# A nanobody against a Bacillaceae tRNA methyltransferase

Target sequence, possibly a single domain of the enzyme: MNLIKSVINNKINNITADELMKYAQQYSISLTNNEAVNIAGVLKGKKYDVFNDSERSVIIREISKIAGVKTAKEVNRLFLNLTRFG

Starting nanobody (VHH): QVQLVETGGGLVQAGGSLRLSCAASGSTSSIKIVGWFRQAPGKEREFVATILWSEGGTYYADSVKGRFTISRDNGKNMVYLQMHSLKPEDTAIYYCAASNDVLSLLGGRFAYWGQGTQVTVSS

The site is a largely helical surface. It combines a hydrophobic patch, which includes target L3, I4, V7, I12, L78, L82 and F85, with a more polar edge around target Y23, Q26 and Y27. In the starting nanobody, CDR2 lies near the target's N-terminus, CDR3 spans the patch and the edge, and framework residue F47 rests on target F85. Residues are numbered sequentially along each chain, not by an antibody scheme.

Every structure and binding outcome described here is a computational prediction, not a measurement. Each design mutates the best nanobody so far, called the parent, and is compared with it.

## CDR2 and CDR3 across the site

The first design makes L52→F in CDR2, where the leucine packs against target L3, I4 and V7. As a result, much of the predicted affinity is lost. The variant has no reliable docked pose, so its contacts are unknown. A rigid aromatic ring may be too bulky for a spot that a leucine fits.

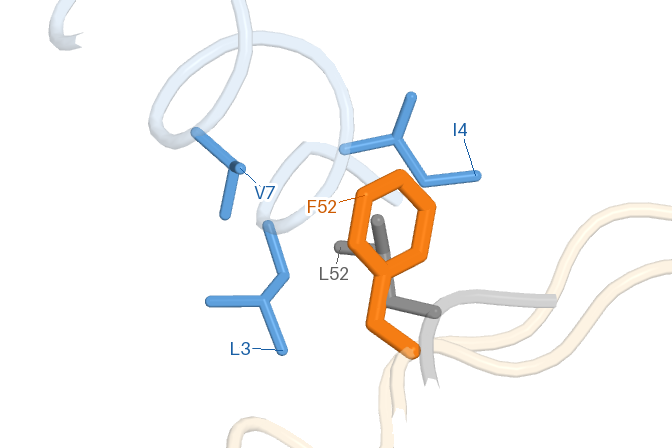
L52→F beside target L3, I4 and V7, with the old side chain in gray, the new one in orange and target residues in blue. Each close-up shows one of several predicted models, with close polar atoms joined by dashes; some don't hold up in repeat predictions, and the text doesn't count them.

L106→I changes a CDR3 leucine that rests on target L78 and L82. Predicted binding strength for this variant seems higher than for the parent. The isoleucine keeps both partners, adds target I8, I12 and F79, and makes a backbone hydrogen bond to target N81. Binder L105 also gains contact with target I8. Leucine and isoleucine are the same size, so the benefit probably comes from shape: branching nearer the backbone appears to seat the loop better between the helices. This design becomes the parent.

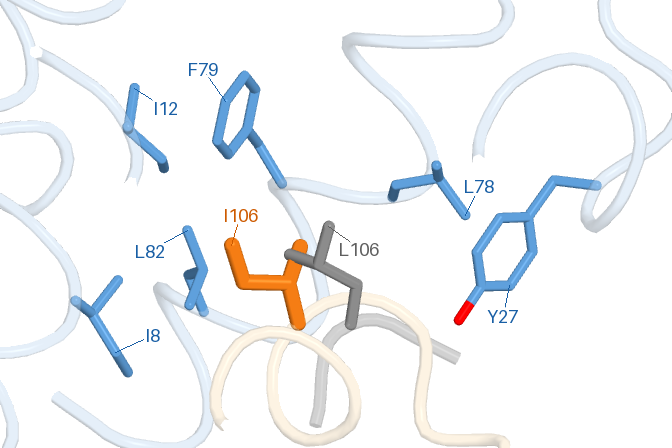
L106→I among target I8, I12, Y27, L78, F79 and L82.

G57→I adds a side chain to a CDR2 glycine that only grazes target L3 and I4. The takeaway is that predicted binding deteriorates sharply. The isoleucine does pack on both residues, and binder L105 reaches target I4, but binder E55 loses target L3 and binder Y59 loses target K5. The added bulk may displace CDR2, or the loop may need a backbone shape that favors glycine.

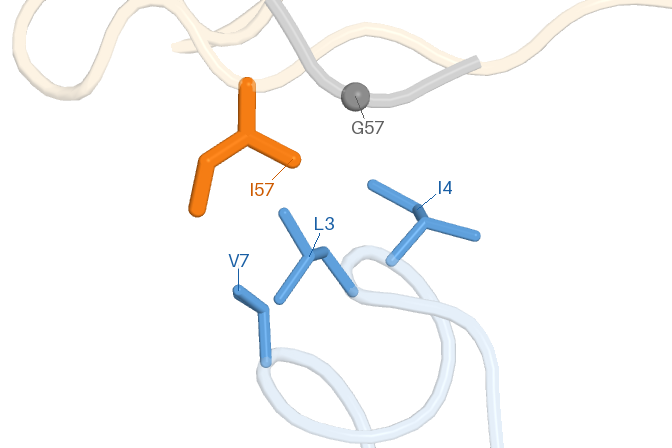
G57→I next to target L3, I4 and V7.

D101→L replaces a CDR3 aspartate that, in this parent, forms a salt bridge with target K22 and both packs on and hydrogen bonds to target Y23. With this mutation, affinity is expected to decrease steeply. Leucine still lies against the tyrosine but can make neither polar interaction. Binder E55 also loses target L3, and I106 loses target I12. A short acidic side chain seems better suited to this edge than a hydrocarbon of similar shape.

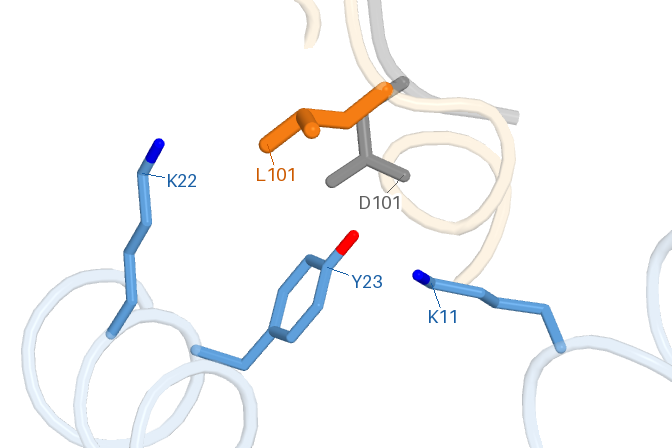
D101→L with target K11, K22 and Y23.

Two conservative mutations come together in E55→D and V102→I. Binder E55, in CDR2, touches target L3, while V102, in CDR3, packs on target V7 and K11. As a result of the pair, some predicted affinity is lost. The shorter aspartate hardly reaches target L3, and the isoleucine adds target I4 to the valine's partners. Either weaker CDR2 packing or crowding at position 102 could be responsible.

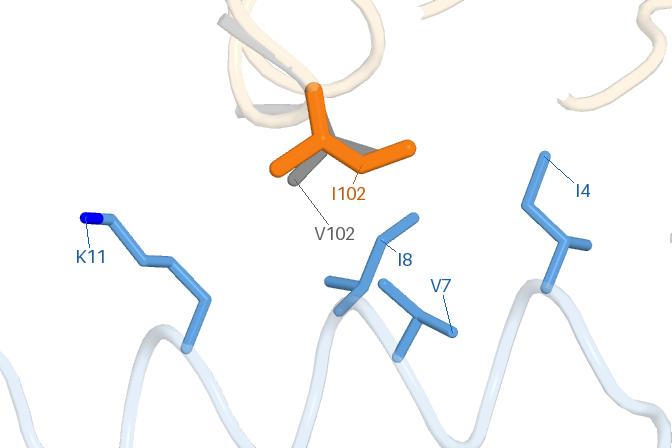
V102→I with target I4, V7, I8 and K11.

## The central stretch of CDR3

V102→M and G107→I enlarge the valine on target V7 and K11 and a glycine that brushes target Y27, L78 and N81. Computed binding strength seems far lower than for the parent, and no dependable pose emerges. Both mutations add volume where CDR3 runs close to the target, so crowding is plausible, though it cannot be assigned to either one.

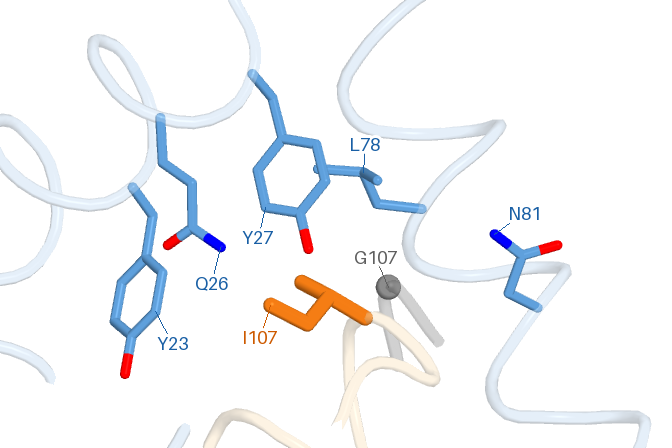
G107→I near target Y23, Q26, Y27, L78 and N81.

The next design combines L103→S with I106→F. Binder L103 packs on target I8, K11, I12 and Y23, and I106 sits among target I8, I12, L78, F79 and L82, with its backbone bonded to target N81. The modelled takeaway is that binding deteriorates badly, with no convincing placement on the target. Serine removes much of a hydrophobic side chain while phenylalanine puts a broad ring into a close-packed spot. Either could unseat the loop.

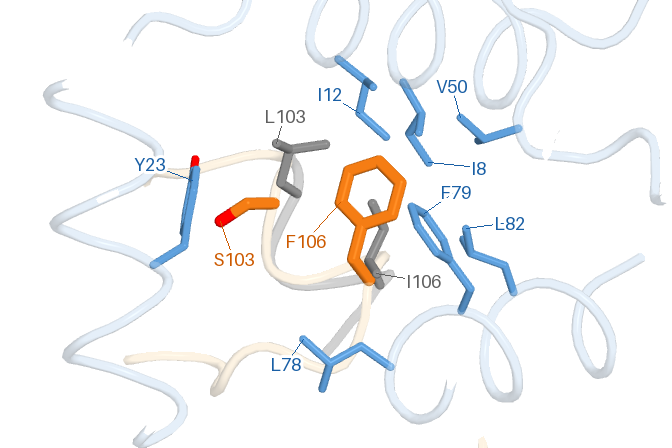
L103→S and I106→F laid onto the parent's pose, with target I8, I12, Y23, V50, L78, F79 and L82.

L105→D puts a negative charge in place of a leucine that contacts target I8 and F85. In that event, predicted affinity decreases greatly, and the complex cannot be modelled with confidence. The likely cost is stripping water from a carboxylate and setting it against nonpolar side chains that cannot balance its charge.

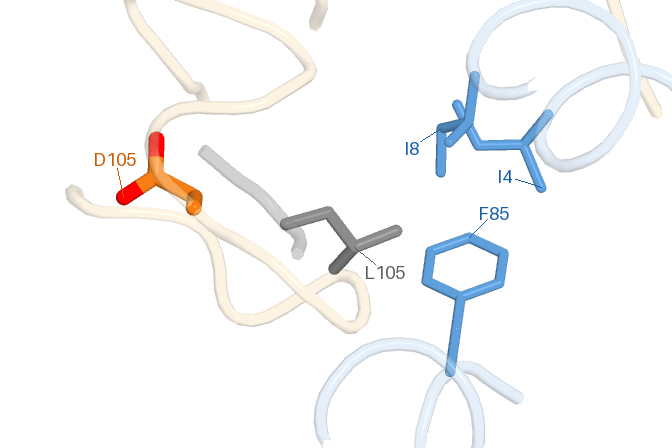
L105→D beside target I4, I8 and F85.

L105→V changes the same leucine, together with Y59→D in CDR2. The tyrosine packs on target I4, K5 and F85 and hydrogen bonds to the backbone of target F85 and G86. As a result of these mutations, a great deal of computed affinity is lost. Valine keeps the leucine's partners, target I8 and F85, whereas the aspartate retains only its contact with target F85. That points toward the missing tyrosine, although the smaller valine may also pack less well.

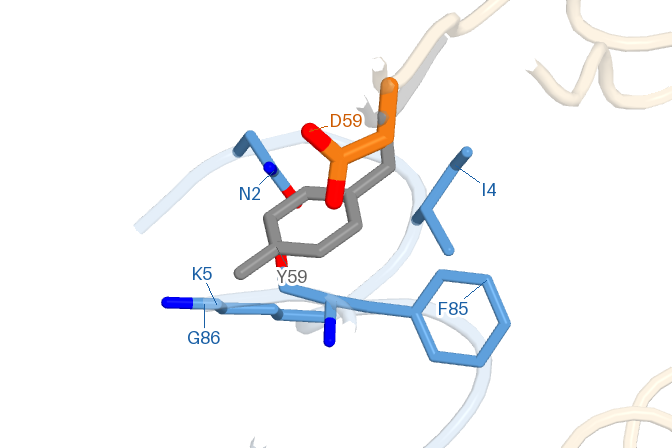
Y59→D with target N2, I4, K5, F85 and G86.

L103→K alters only the leucine lying on target I8, K11, I12 and Y23. Binding strength for the lysine variant is predicted to be much lower than for the parent. No trustworthy pose is found. Lysine has a long aliphatic stem, but its charged tip probably suits neither the hydrophobic surface nor the neighboring positive charge of target K11.

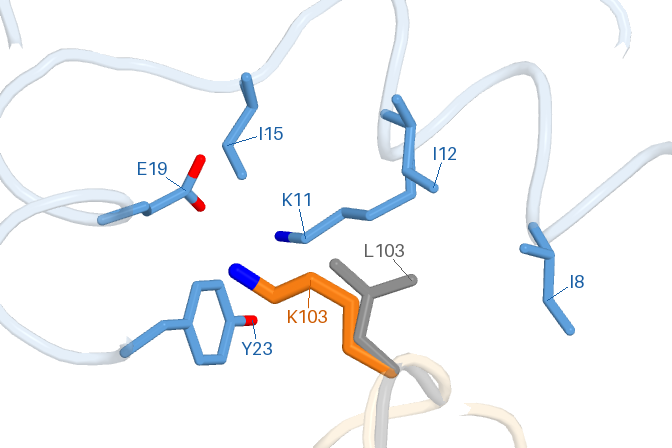
L103→K laid onto the parent's pose, with target I8, K11, I12, I15, E19 and Y23.

L103→H replaces that leucine again, alongside S104→R at a serine in glancing contact with target Y27. The takeaway for the pair is that binding is expected to deteriorate severely. The nanobody again lacks a well-defined pose. Histidine brings a polar ring to a nonpolar contact and arginine adds bulk and charge next door, and this design cannot separate their effects.

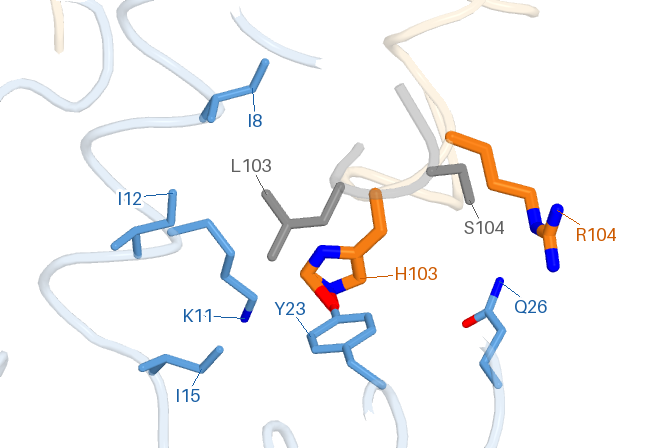
L103→H and S104→R near target I8, K11, I12, I15, Y23 and Q26.

## The rim of the site and neighboring CDR3 positions

T50→S trims a CDR2 threonine that packs on target I4, while G108→W enlarges a CDR3 glycine that just skims target Y27. With both in place, modelled affinity decreases substantially. The serine almost loses target I4. The tryptophan finds target R84 and F85, but binder I106 no longer packs on target I8 and I12. New contact at the rim may come at the expense of central packing, though the lost threonine methyl could also matter.

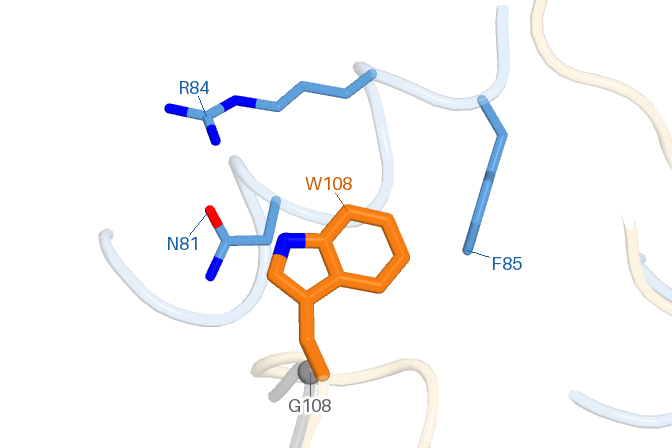
G108→W beside target N81, R84 and F85.

D101→S and R109→K change both ends of the contacting stretch of CDR3. The aspartate pairs with target K22 and Y23, and the arginine lies on target Y27 and hydrogen bonds to the backbone of target Q26. As a result, some affinity is predicted to be lost. Serine makes no stable contact, while lysine packs on and hydrogen bonds with both target Q26 and Y27. Elsewhere, binder L105 gains target I4, I106 gains target Y23, and Y59 loses target K5. The gains may only partly offset the missing aspartate.

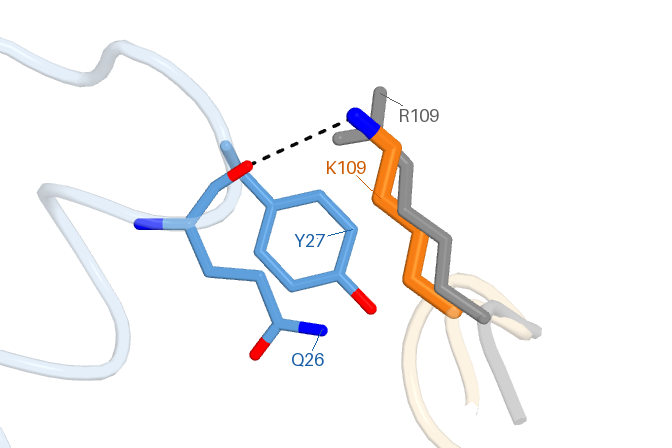
R109→K with target Q26 and Y27.

L103→H now appears on its own, replacing the leucine against target I8, K11, I12 and Y23. Its predicted binding strength is far below the parent's, and its pose is unresolved. The histidine is therefore enough to produce a large loss without S104→R. Together with the lysine and serine variants, this suggests that position 103 needs a nonpolar side chain.

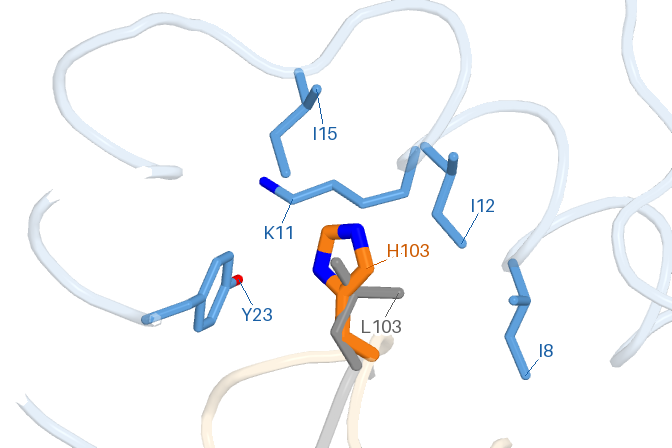
L103→H laid onto the parent's pose, with target I8, K11, I12, I15 and Y23.

D101→Q and R109→A revisit the aspartate on target K22 and Y23 and the arginine on target Q26 and Y27. Here the takeaway is a large deterioration in computed binding. Glutamine preserves the hydrogen bond and packing with target Y23, but not the salt bridge. Alanine still touches target Y27 and makes a backbone hydrogen bond to target Q26, and binder L105 gains target I4. Keeping the bond to the tyrosine is apparently not enough, and the loss could reflect the missing acid, the shortened side chain at 109, or both.

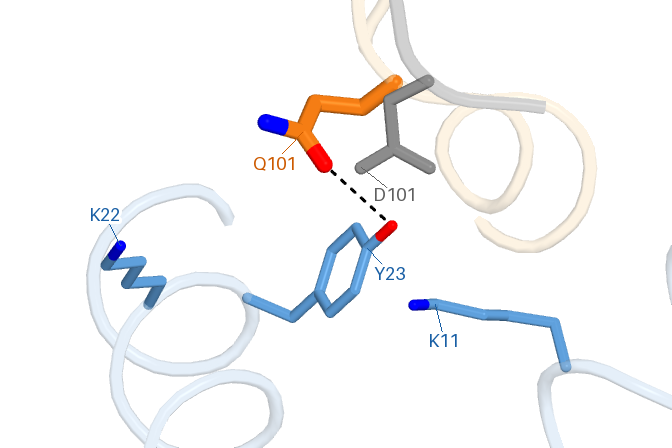
D101→Q with target K11, K22 and Y23.

G107→N gives a polar side chain to the glycine that passes lightly over target Y27, L78 and N81. In that case, affinity is predicted to decrease. Asparagine packs on target Y27, and binder Y59 gains a hydrogen bond to the backbone of target R84. However, binder I106 loses target I8, E55 loses target L3, and Y59 loses target K5. A side chain here seems to shift the nanobody on the site, which would also fit the earlier design containing G107→I.

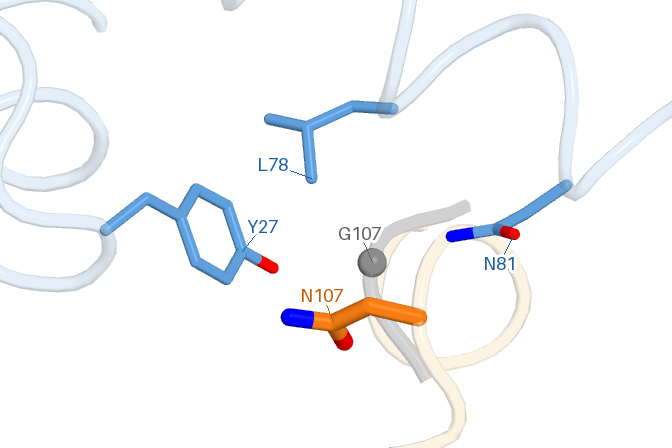
G107→N among target Y27, L78 and N81.

## CDR1 and the edges of the interface

I31→L and I33→L change two CDR1 isoleucines, neither of which has a lasting contact with the target. As a result of the two mutations, predicted affinity is gained. Binder L31 stays clear of the target, L33 only grazes target I4, and E55 loses target L3. These contacts do not explain the gain. The leucines might support the neighboring loops better, but neither can be credited alone. This design becomes the parent, carrying L106→I with it.

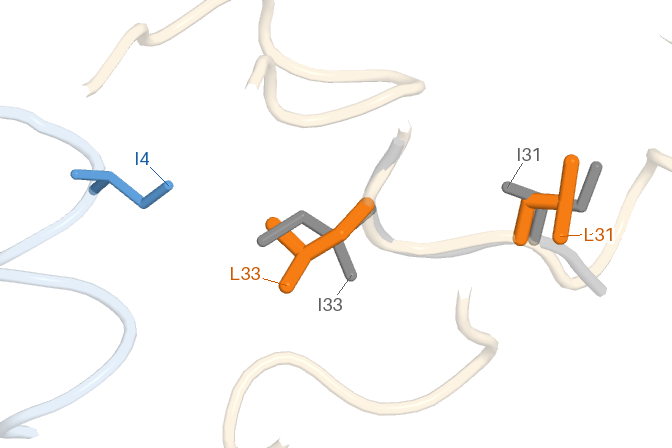
I31→L and I33→L, shown with target I4.

D101→Y replaces the aspartate, which in the new parent packs on and hydrogen bonds to target Y23 without showing the salt bridge to target K22. Binding strength for this variant is modelled as much lower than for the parent. The tyrosine packs on target K22 and gives up target Y23. Binder Y59 gains target G86, while I106 loses target I12. The ring is probably too large to take the aspartate's place without disturbing CDR3.

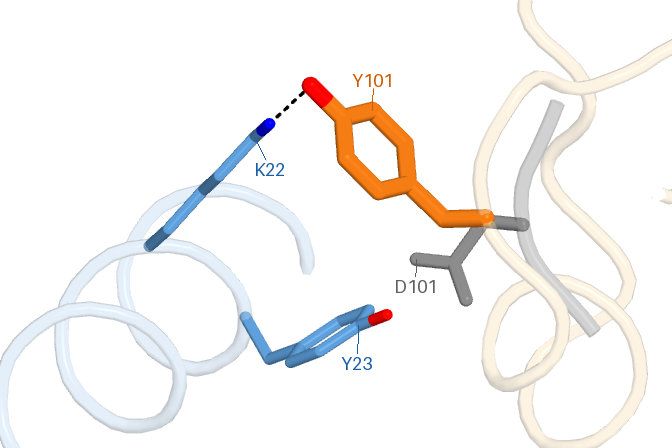
D101→Y with target K22 and Y23.

Y59→R and D101→T change the tyrosine, now packed on target I4, and the aspartate bonded to target Y23. The takeaway is that predicted binding deteriorates heavily. Arginine packs on target F85 and hydrogen bonds to its backbone, but brings a positive charge close to target K5. Threonine has no persistent contact. Binder E55 gains target L3 and V7, L103 exchanges target I12 for I15, and I106 loses target I8. Charge repulsion and the lost bond to target Y23 may both contribute.

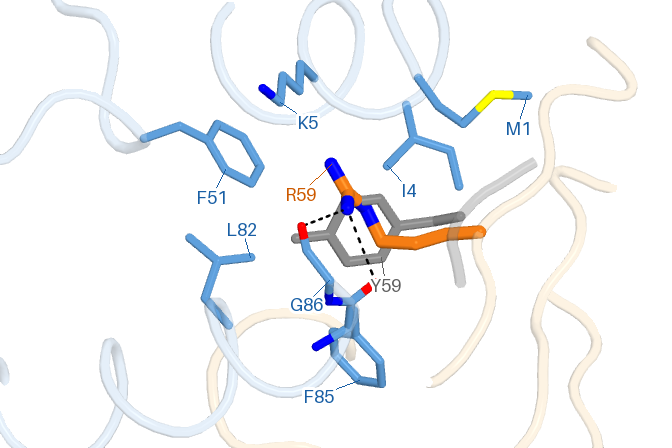
Y59→R with target M1, I4, K5, F51, L82, F85 and G86.

## The resulting interface

The best design carries I31→L, I33→L and L106→I. It is predicted to bind far better than the starting nanobody, with moderate confidence in the modelled interface.

Its sequence is: QVQLVETGGGLVQAGGSLRLSCAASGSTSSLKLVGWFRQAPGKEREFVATILWSEGGTYYADSVKGRFTISRDNGKNMVYLQMHSLKPEDTAIYYCAASNDVLSLIGGRFAYWGQGTQVTVSS

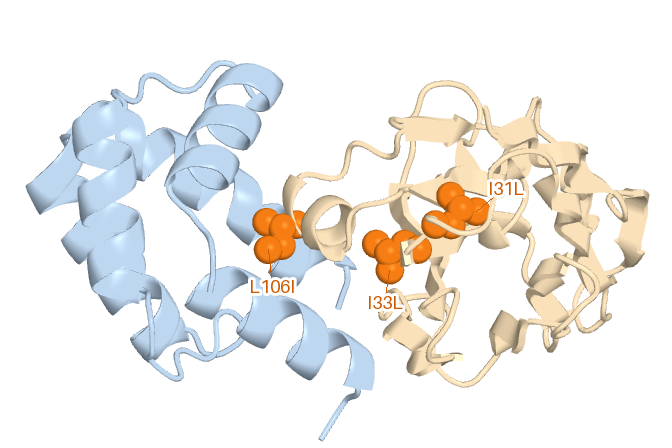
The whole final complex, with the target in pale blue, the nanobody in pale orange and the side chains that differ from the start as orange spheres.

## What this target wants from a binder

The predictions favor medium-sized aliphatic side chains on the hydrophobic patch. Binder I106 sits among target I8, I12, L78, F79 and L82, where isoleucine is preferred to leucine. Around it, L103 covers target K11, I12 and Y23, L105 meets target I8, and V102 lies on target V7 and K11. In CDR2, L52 covers target L3, I4 and V7, and Y59 rests on target I4. Leucines at 31 and 33 are favored as a pair, despite making almost no contact.

At the polar edge, the predictions favor aspartate at 101, hydrogen bonded to target Y23, since every design that replaces it fares worse. Binder R109 lies on target Y27 and bonds to the backbone of target Q26, although its replacements appear only alongside changes at 101. Glycine is preferred at 57 and at 107, whose backbone bonds to target N81.

The models argue against polar or charged residues at 103, an acid at 105, an aromatic ring at 52 or 101 and, less certainly, charge at 59 or bulk at 108. Extra contacts at the rim are not enough on their own: the designs that pull I106 away from target I8 or I12 are all predicted to bind more weakly.